User: What surface does this nanobody cover on its target, a DUF5678 domain-containing protein from the Patescibacteria group?

Target: MKKKITMELVMNNPQYRGYHVVVIAGKVFKAKTGSKASKILDEVHKKYPRETPDITYIPDADTLILWI

Starting nanobody: QVQLVESGGGLVQAGGSLRLSCAASGSTFNILTMGWYRQAPGKQRELVAAIIGRAYPNYADSVKGRFTISRGNAKNTVYLQMNSLSVEDTAVYYCAAGTFVSTRRWPNEDAYDYWGQGTQVTVSS

Computed backbone of the complex, before any changes:
């Protein structure tokens, strides 16, 4: 059974640490750089024109202390 | 490392239109979000519109339906088309750009790493 991906699930999964993530249409896409993230946004807009993405950068857990 | 230069400001009569442009130069490849803030005399700077990539604009409620943000194909230029202007739109308009973006934090100034010098928009009655 294919599981619908939400941003909440992505934010709790260590594999996405240090990535820009795009969650759209129950799917997740990741990019290490803003340039790659921008290309992903072009592609998902083309593929899912009626969907609105949830987009964020997920910091590495070790850098959380430095954010405050 | 990144410089933002606004253009297109000026004096316009109420009900009129203006188009602002902002060009980014330097190390622009990681810029994901561009947007526009404005500051009227005696007021705090406020978000007007921002666009993530080329396809995902967001607007302040006060400008929805009147203003349109867009981004050039090369993604290093952002435009703000301002229609149906009123005297309440009089402000200095600042271009902003960010490498860190969230659809959950788009109104927050700390999402934007680079700022332009501003361009004056004056709407006369």
């Amino acid at each position: 059974m294919k599981k619908k991906i939400t941003m909440e699930l992505v934010m709790n999964n260590p594999q996405y640490r240090g990535y820009h993530v795009v969650v759209i249409a129950g799917k997740v896409f990741k990019a290490k750089t803003g340039s790659k993230a921008s290309k992903i946004l072009d592609e998902v807009h083309k593929k899912y024109p009626r969907e609105t993405p949830d987009i964020t950068y997920i910091p590495d857990a070790d850098t959380l202390i430095l954010w405050i | 490392q990144v410089q933002l230069v606004e253009s297109g400001g000026g004096l316009v009569q109420a009900g009129g239109s203006l188009r602002l442009s902002c060009a980014a130069s330097g190390s622009t490849f990681n810029i994901l979000t561009m947007g526009w803030y404005r500051q009227a005399p005696g007021k705090q700077r406020e978000l007007v519109a921002a666009i993530i990539g080329r396809a995902y604009p967001n607007y302040a409620d006060s400008v929805k339906g009147r203003f349109t943000i867009s981004r050039g194909n090369a993604k290093n230029t952002v435009y703000l088309q301002m229609n149906s202007l009123s005297v309440e739109d009089t402000a200095v308009y600042y271009c902003a750009a960010g490498t860190f973006v969230s659809t959950r934090r788009w109104p927050n100034e700390d999402a934007y790493d680079y700022w332009g010098q501003g361009t004056q928009v004056t709407v006369s009655s």

Expert: It covers the target helix around S38, L41 and H45, and the strand from D54 to Y57. All structures and binding outcomes here are computed predictions, not laboratory measurements. Numbering is sequential along each chain, with no antibody scheme.

User: What does R54N/V101L do?

Expert: Predicted binding is reduced. The binder's R54 in CDR2 only grazes target D42, while its V101 in CDR3 brushes target I55 and T56. Such light contacts explain little, and the candidate cannot be placed reliably.

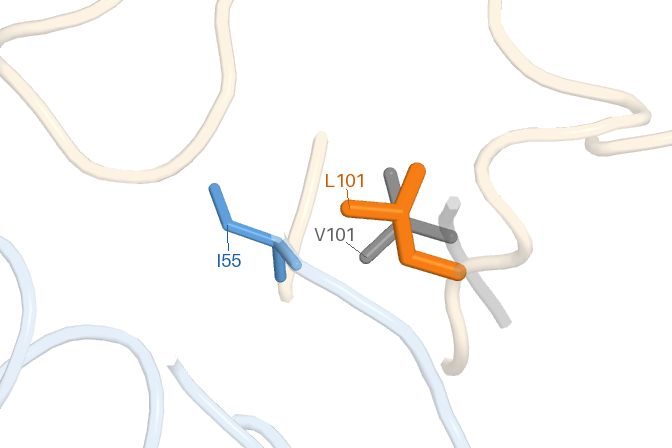
V101L beside target I55, with the old side chain gray, the new one orange and the target blue. These views use one predicted model apiece and draw its polar contacts as dashes; the text goes by what most predictions agree on, which may be fewer bonds.

User: And L32S/T103Y?

Expert: Predicted affinity is much lower, with no dependable pose. In the starting binder, CDR1's L32 rests on target A37 and S38, and CDR3's T103 hydrogen-bonds to target D54 and the I55 backbone. Serine may sacrifice packing, while tyrosine may disturb the strand pairing.

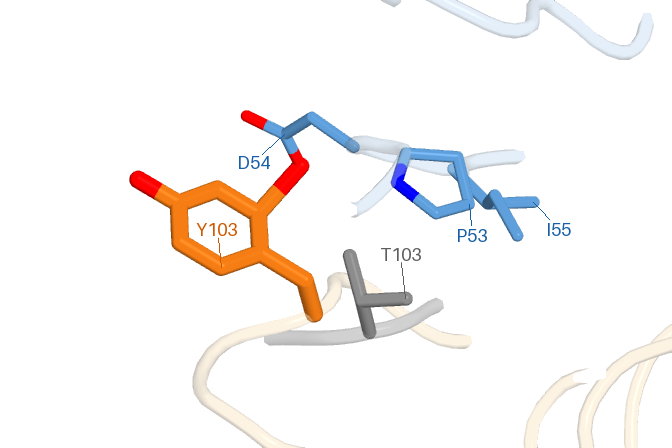
T103Y with target P53, D54 and I55.

User: How does L32F/S102D fare?

Expert: It reduces predicted binding and leaves the placement uncertain. Phenylalanine may fit the helix less well than leucine. Binder S102 touches and hydrogen-bonds to target T56, where aspartate's charge could be costly to bury.

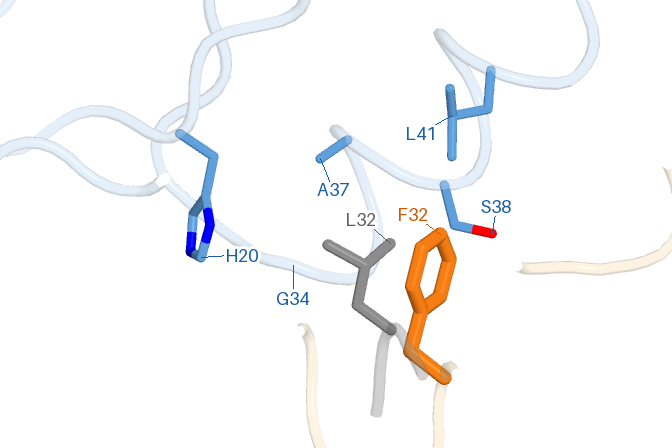
L32F among target H20, A37, S38 and L41.

User: What about I52L/V101I?

Expert: Predicted affinity is lower. Binder I52 in CDR2 lies against target I55, which binder V101 also skims. Both mutations preserve hydrophobicity, so shape may matter, though no trustworthy pose shows how.

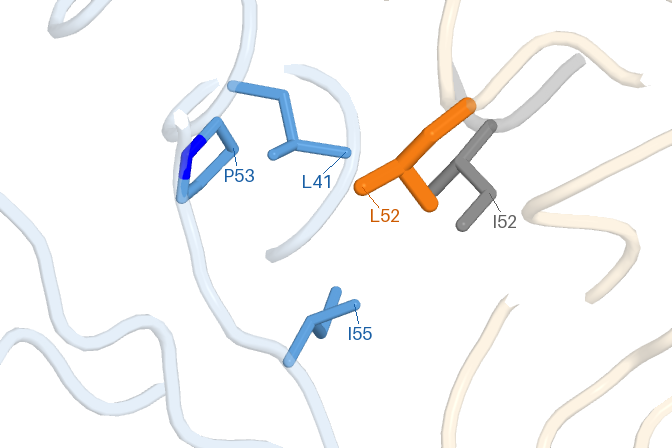
I52L near target L41, P53 and I55.

User: And L32H/I52W?

Expert: Predicted binding is sharply reduced, and the arrangement is unresolved. Histidine brings polarity where leucine meets target A37 and S38, and tryptophan may be too bulky against target I55.

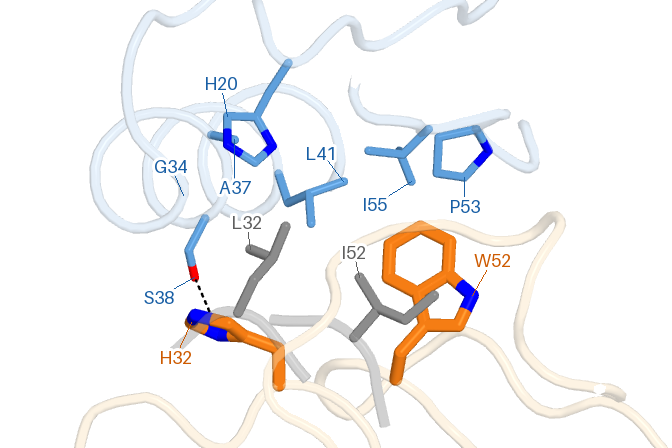
L32H/I52W with target A37, S38, L41 and I55.

User: What happens with L32Q/F100L?

Expert: This candidate has lower predicted affinity and no clear pose. Glutamine probably weakens hydrophobic packing on the helix, while the binder's CDR3 gives up the F100 ring that leans on target Y57.

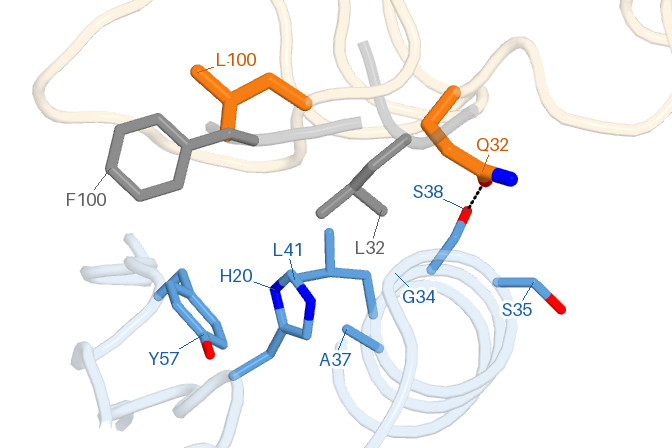
L32Q/F100L with target H20, A37, S38 and Y57.

User: And G53Q/Y56A?

Expert: Predicted binding is greatly reduced, without a reliable placement. Binder Y56 in CDR2 nestles against target L41, H45 and P53 and hydrogen-bonds to the H45 backbone, which alanine is unlikely to match. Binder G53 just reaches target L41, so glutamine may crowd the helix.

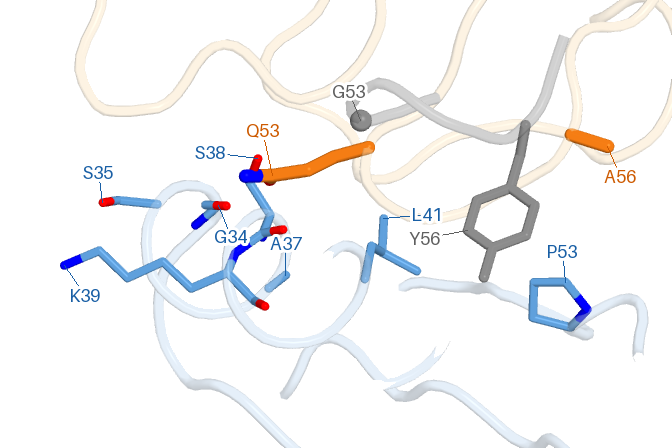
G53Q/Y56A laid onto the earlier design's pose, near target S38, L41 and P53.

User: What does F29S/N108R do?

Expert: Predicted binding is greatly improved, and this candidate replaces the starting nanobody as the current lead. The contacts don't explain why. Binder position 29 in CDR1 only grazes target G34 and S35 before and after, and CDR3 position 108 has no persistent contact either way. An effect on loop conformation is possible, but neither mutation can be credited alone.

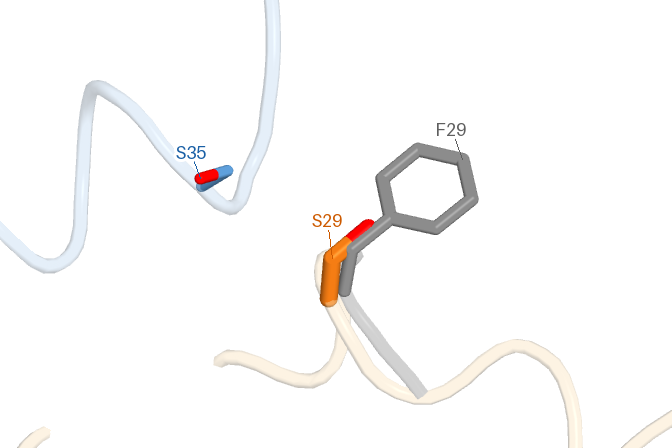
F29S beside target S35.

User: What about adding F100Y/T103W?

Expert: Predicted affinity is higher, so both mutations join the current lead. Binder Y100 keeps the contacts phenylalanine has in the previous lead, target H20 and Y57, and adds W67. Binder W103 retains a hydrogen bond to target D54, trades threonine's I55 bonds for a backbone hydrogen bond with T56, and spreads over target M7, E8 and M11. The larger aromatics plausibly bury more surface, though their contributions aren't separated.

Neighbors shift too. Binder V101 engages target I55 and T56, binder S102 moves its packing from target T56 to W67, and binder R104 loses target M7 and its D54 salt bridge.

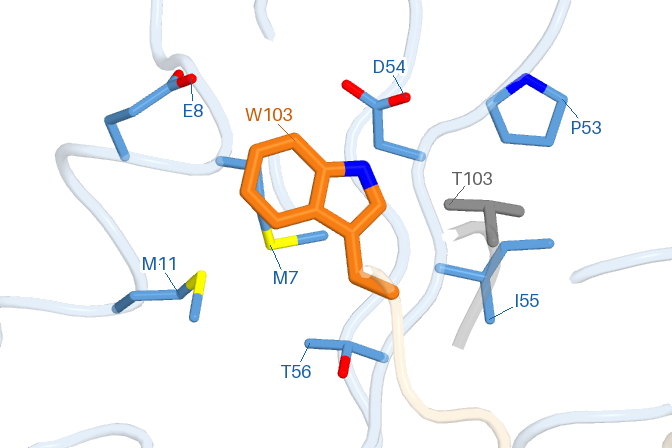
T103W among target M7, E8, M11, D54 and T56.

User: How does N30T/Y100F compare?

Expert: Its predicted affinity is much lower than the current lead's. Binder N30 in CDR1 hydrogen-bonds to the backbone of target G34 and S35, whereas threonine hardly reaches G34. Binder F100 keeps tyrosine's packing partners, which points toward the lost asparagine bonds without ruling out the missing hydroxyl.

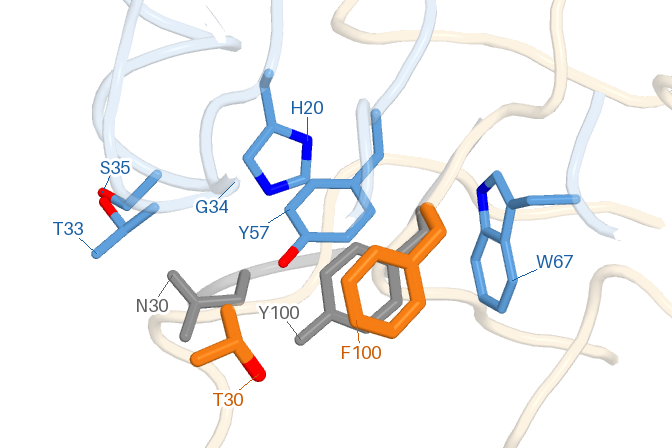
N30T/Y100F with target H20, G34, S35, Y57 and W67.

User: And S29F/Y100D?

Expert: Predicted binding is strongly reduced, with no convincing pose. Aspartate puts a short, charged group where a ring lies against target H20, Y57 and W67. Restoring binder F29, at the interface's edge, may also contribute.

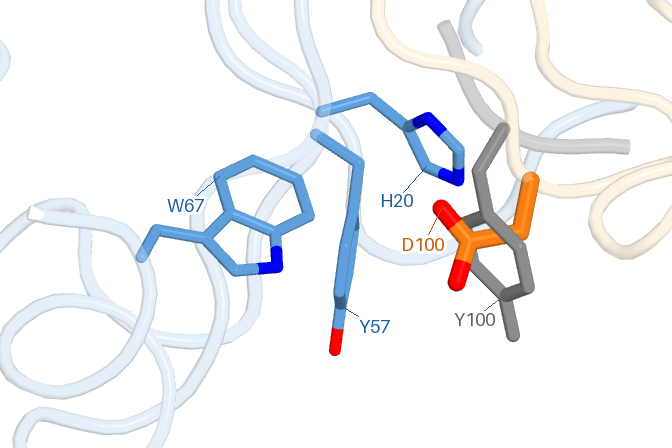
Y100D with target H20, Y57 and W67.

User: What comes of N30D/L32V?

Expert: Far lower predicted affinity. Binder D30 keeps the backbone bond to target S35 but loses that to G34. Binder L32 sits against target H20, G34, A37 and S38 in the lead, while the shorter valine merely skims the helix. Hydrogen bonds from binder K75 to target S38 and binder W103 to target D54 also vanish, suggesting wider loosening, although binder Y56 gains one to target H45.

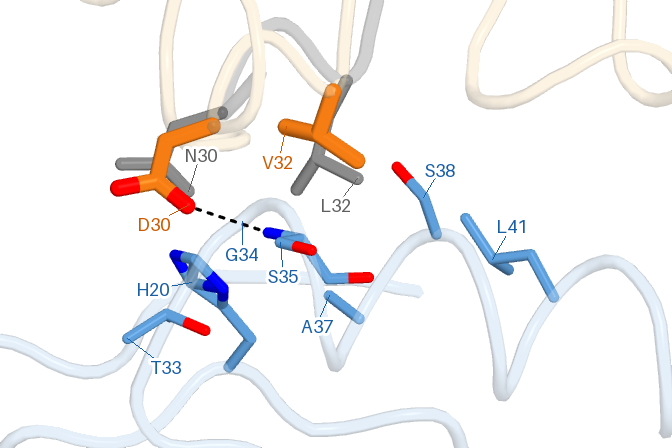
N30D/L32V with target H20, G34, S35, A37 and S38.

User: And G53E/S102R?

Expert: Predicted binding is heavily reduced. Unlike glycine, binder E53 hydrogen-bonds to target S38 and presses on L41, but it sits near negatively charged target D42, and binder Y56 loses its L41 contact. Binder R102 touches target W67, as serine does. Repulsion and displaced packing may outweigh the gains, which include a salt bridge from binder R104 to target E8.

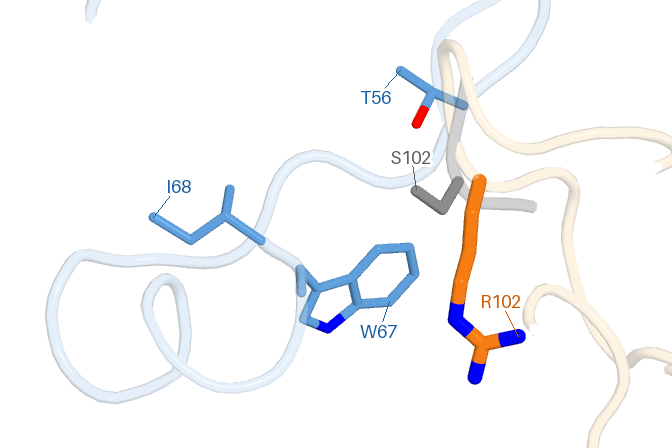
S102R near target T56, W67 and I68.

User: What about N30L/L32S?

Expert: Predicted affinity is much lower, and the placement is uncertain. Leucine's side chain cannot make asparagine's hydrogen bonds to target G34 and S35, and serine is probably too small and polar to replace binder L32.

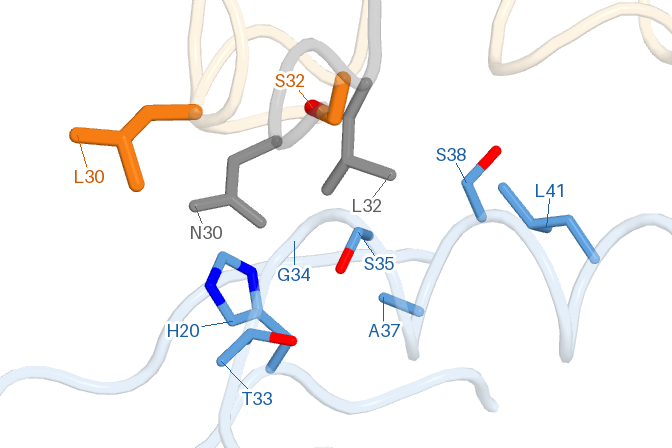
N30L/L32S with target H20, G34, S35, A37 and S38.

User: How does A55T/W103V do?

Expert: It sharply reduces predicted binding, leaving no dependable pose. Valine is unlikely to span tryptophan's patch around target M7 and M11. Binder A55 in CDR2 abuts target H45, where branched threonine may fit poorly.

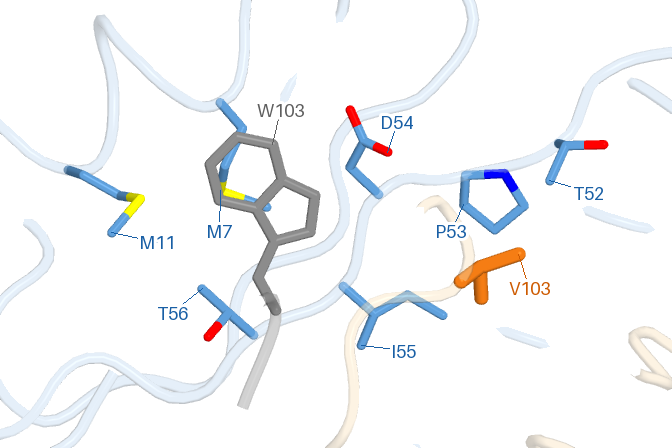
W103V laid onto the earlier design's pose, near target M7, M11, D54 and T56.

User: And L32P/Y56F?

Expert: Predicted affinity is far lower, with the pose unresolved. Proline may distort CDR1 as well as forfeit leucine's helix packing. Phenylalanine retains the ring that meets target L41 and P53, but the cost of losing the hydroxyl can't be separated out.

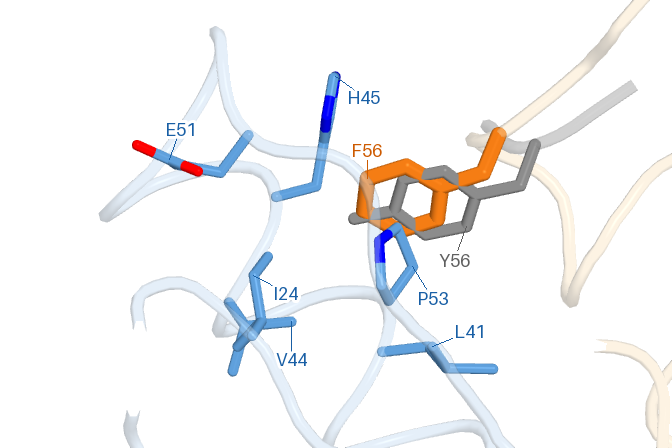
Y56F among target L41, V44, H45 and P53.

User: Which design is best overall?

Expert: The one carrying F29S/F100Y/T103W/N108R. Its predicted binding is greatly improved over the start, and its modelled interface is moderately confident.

Sequence: QVQLVESGGGLVQAGGSLRLSCAASGSTSNILTMGWYRQAPGKQRELVAAIIGRAYPNYADSVKGRFTISRGNAKNTVYLQMNSLSVEDTAVYYCAAGTYVSWRRWPREDAYDYWGQGTQVTVSS

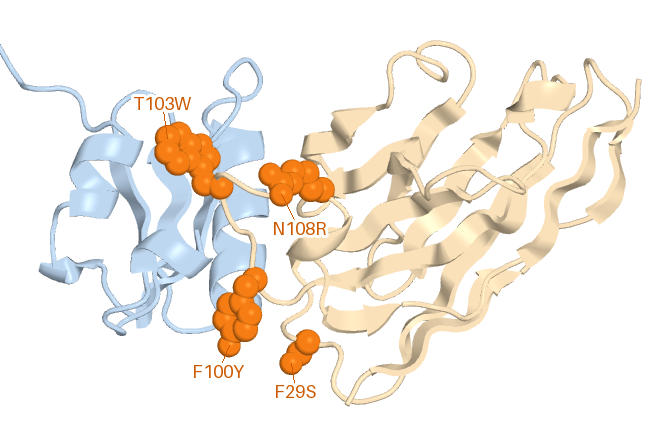
The whole final complex, with the target pale blue, the binder pale orange and side chains that differ from the start as orange spheres.

User: What does this target want from a binder?

Expert: Along the target helix, the predictions favor a binder with hydrogen-bonding asparagine at 30, leucine at 32, small A55 and aromatic Y56, plus framework K75 pairing with target D42. On the strand, they favor hydrophobic binder I52 and V101 against target I55, with V101's backbone bonding to target Y57.

Large aromatics suit CDR3: binder Y100 against target H20, Y57 and W67, and binder W103 across target M7, M11 and T56. Binder S102, R104 and R105 hold the target's C-terminal end. Binder S29 and R108 are favored together, for reasons the contacts don't reveal.

The predictions disfavor candidates that replace binder N30 or L32, strip the rings from binder positions 56, 100 or 103, or enlarge binder G53, particularly with an acid facing target D42. Because the mutations come in pairs, each single-position preference remains an inference.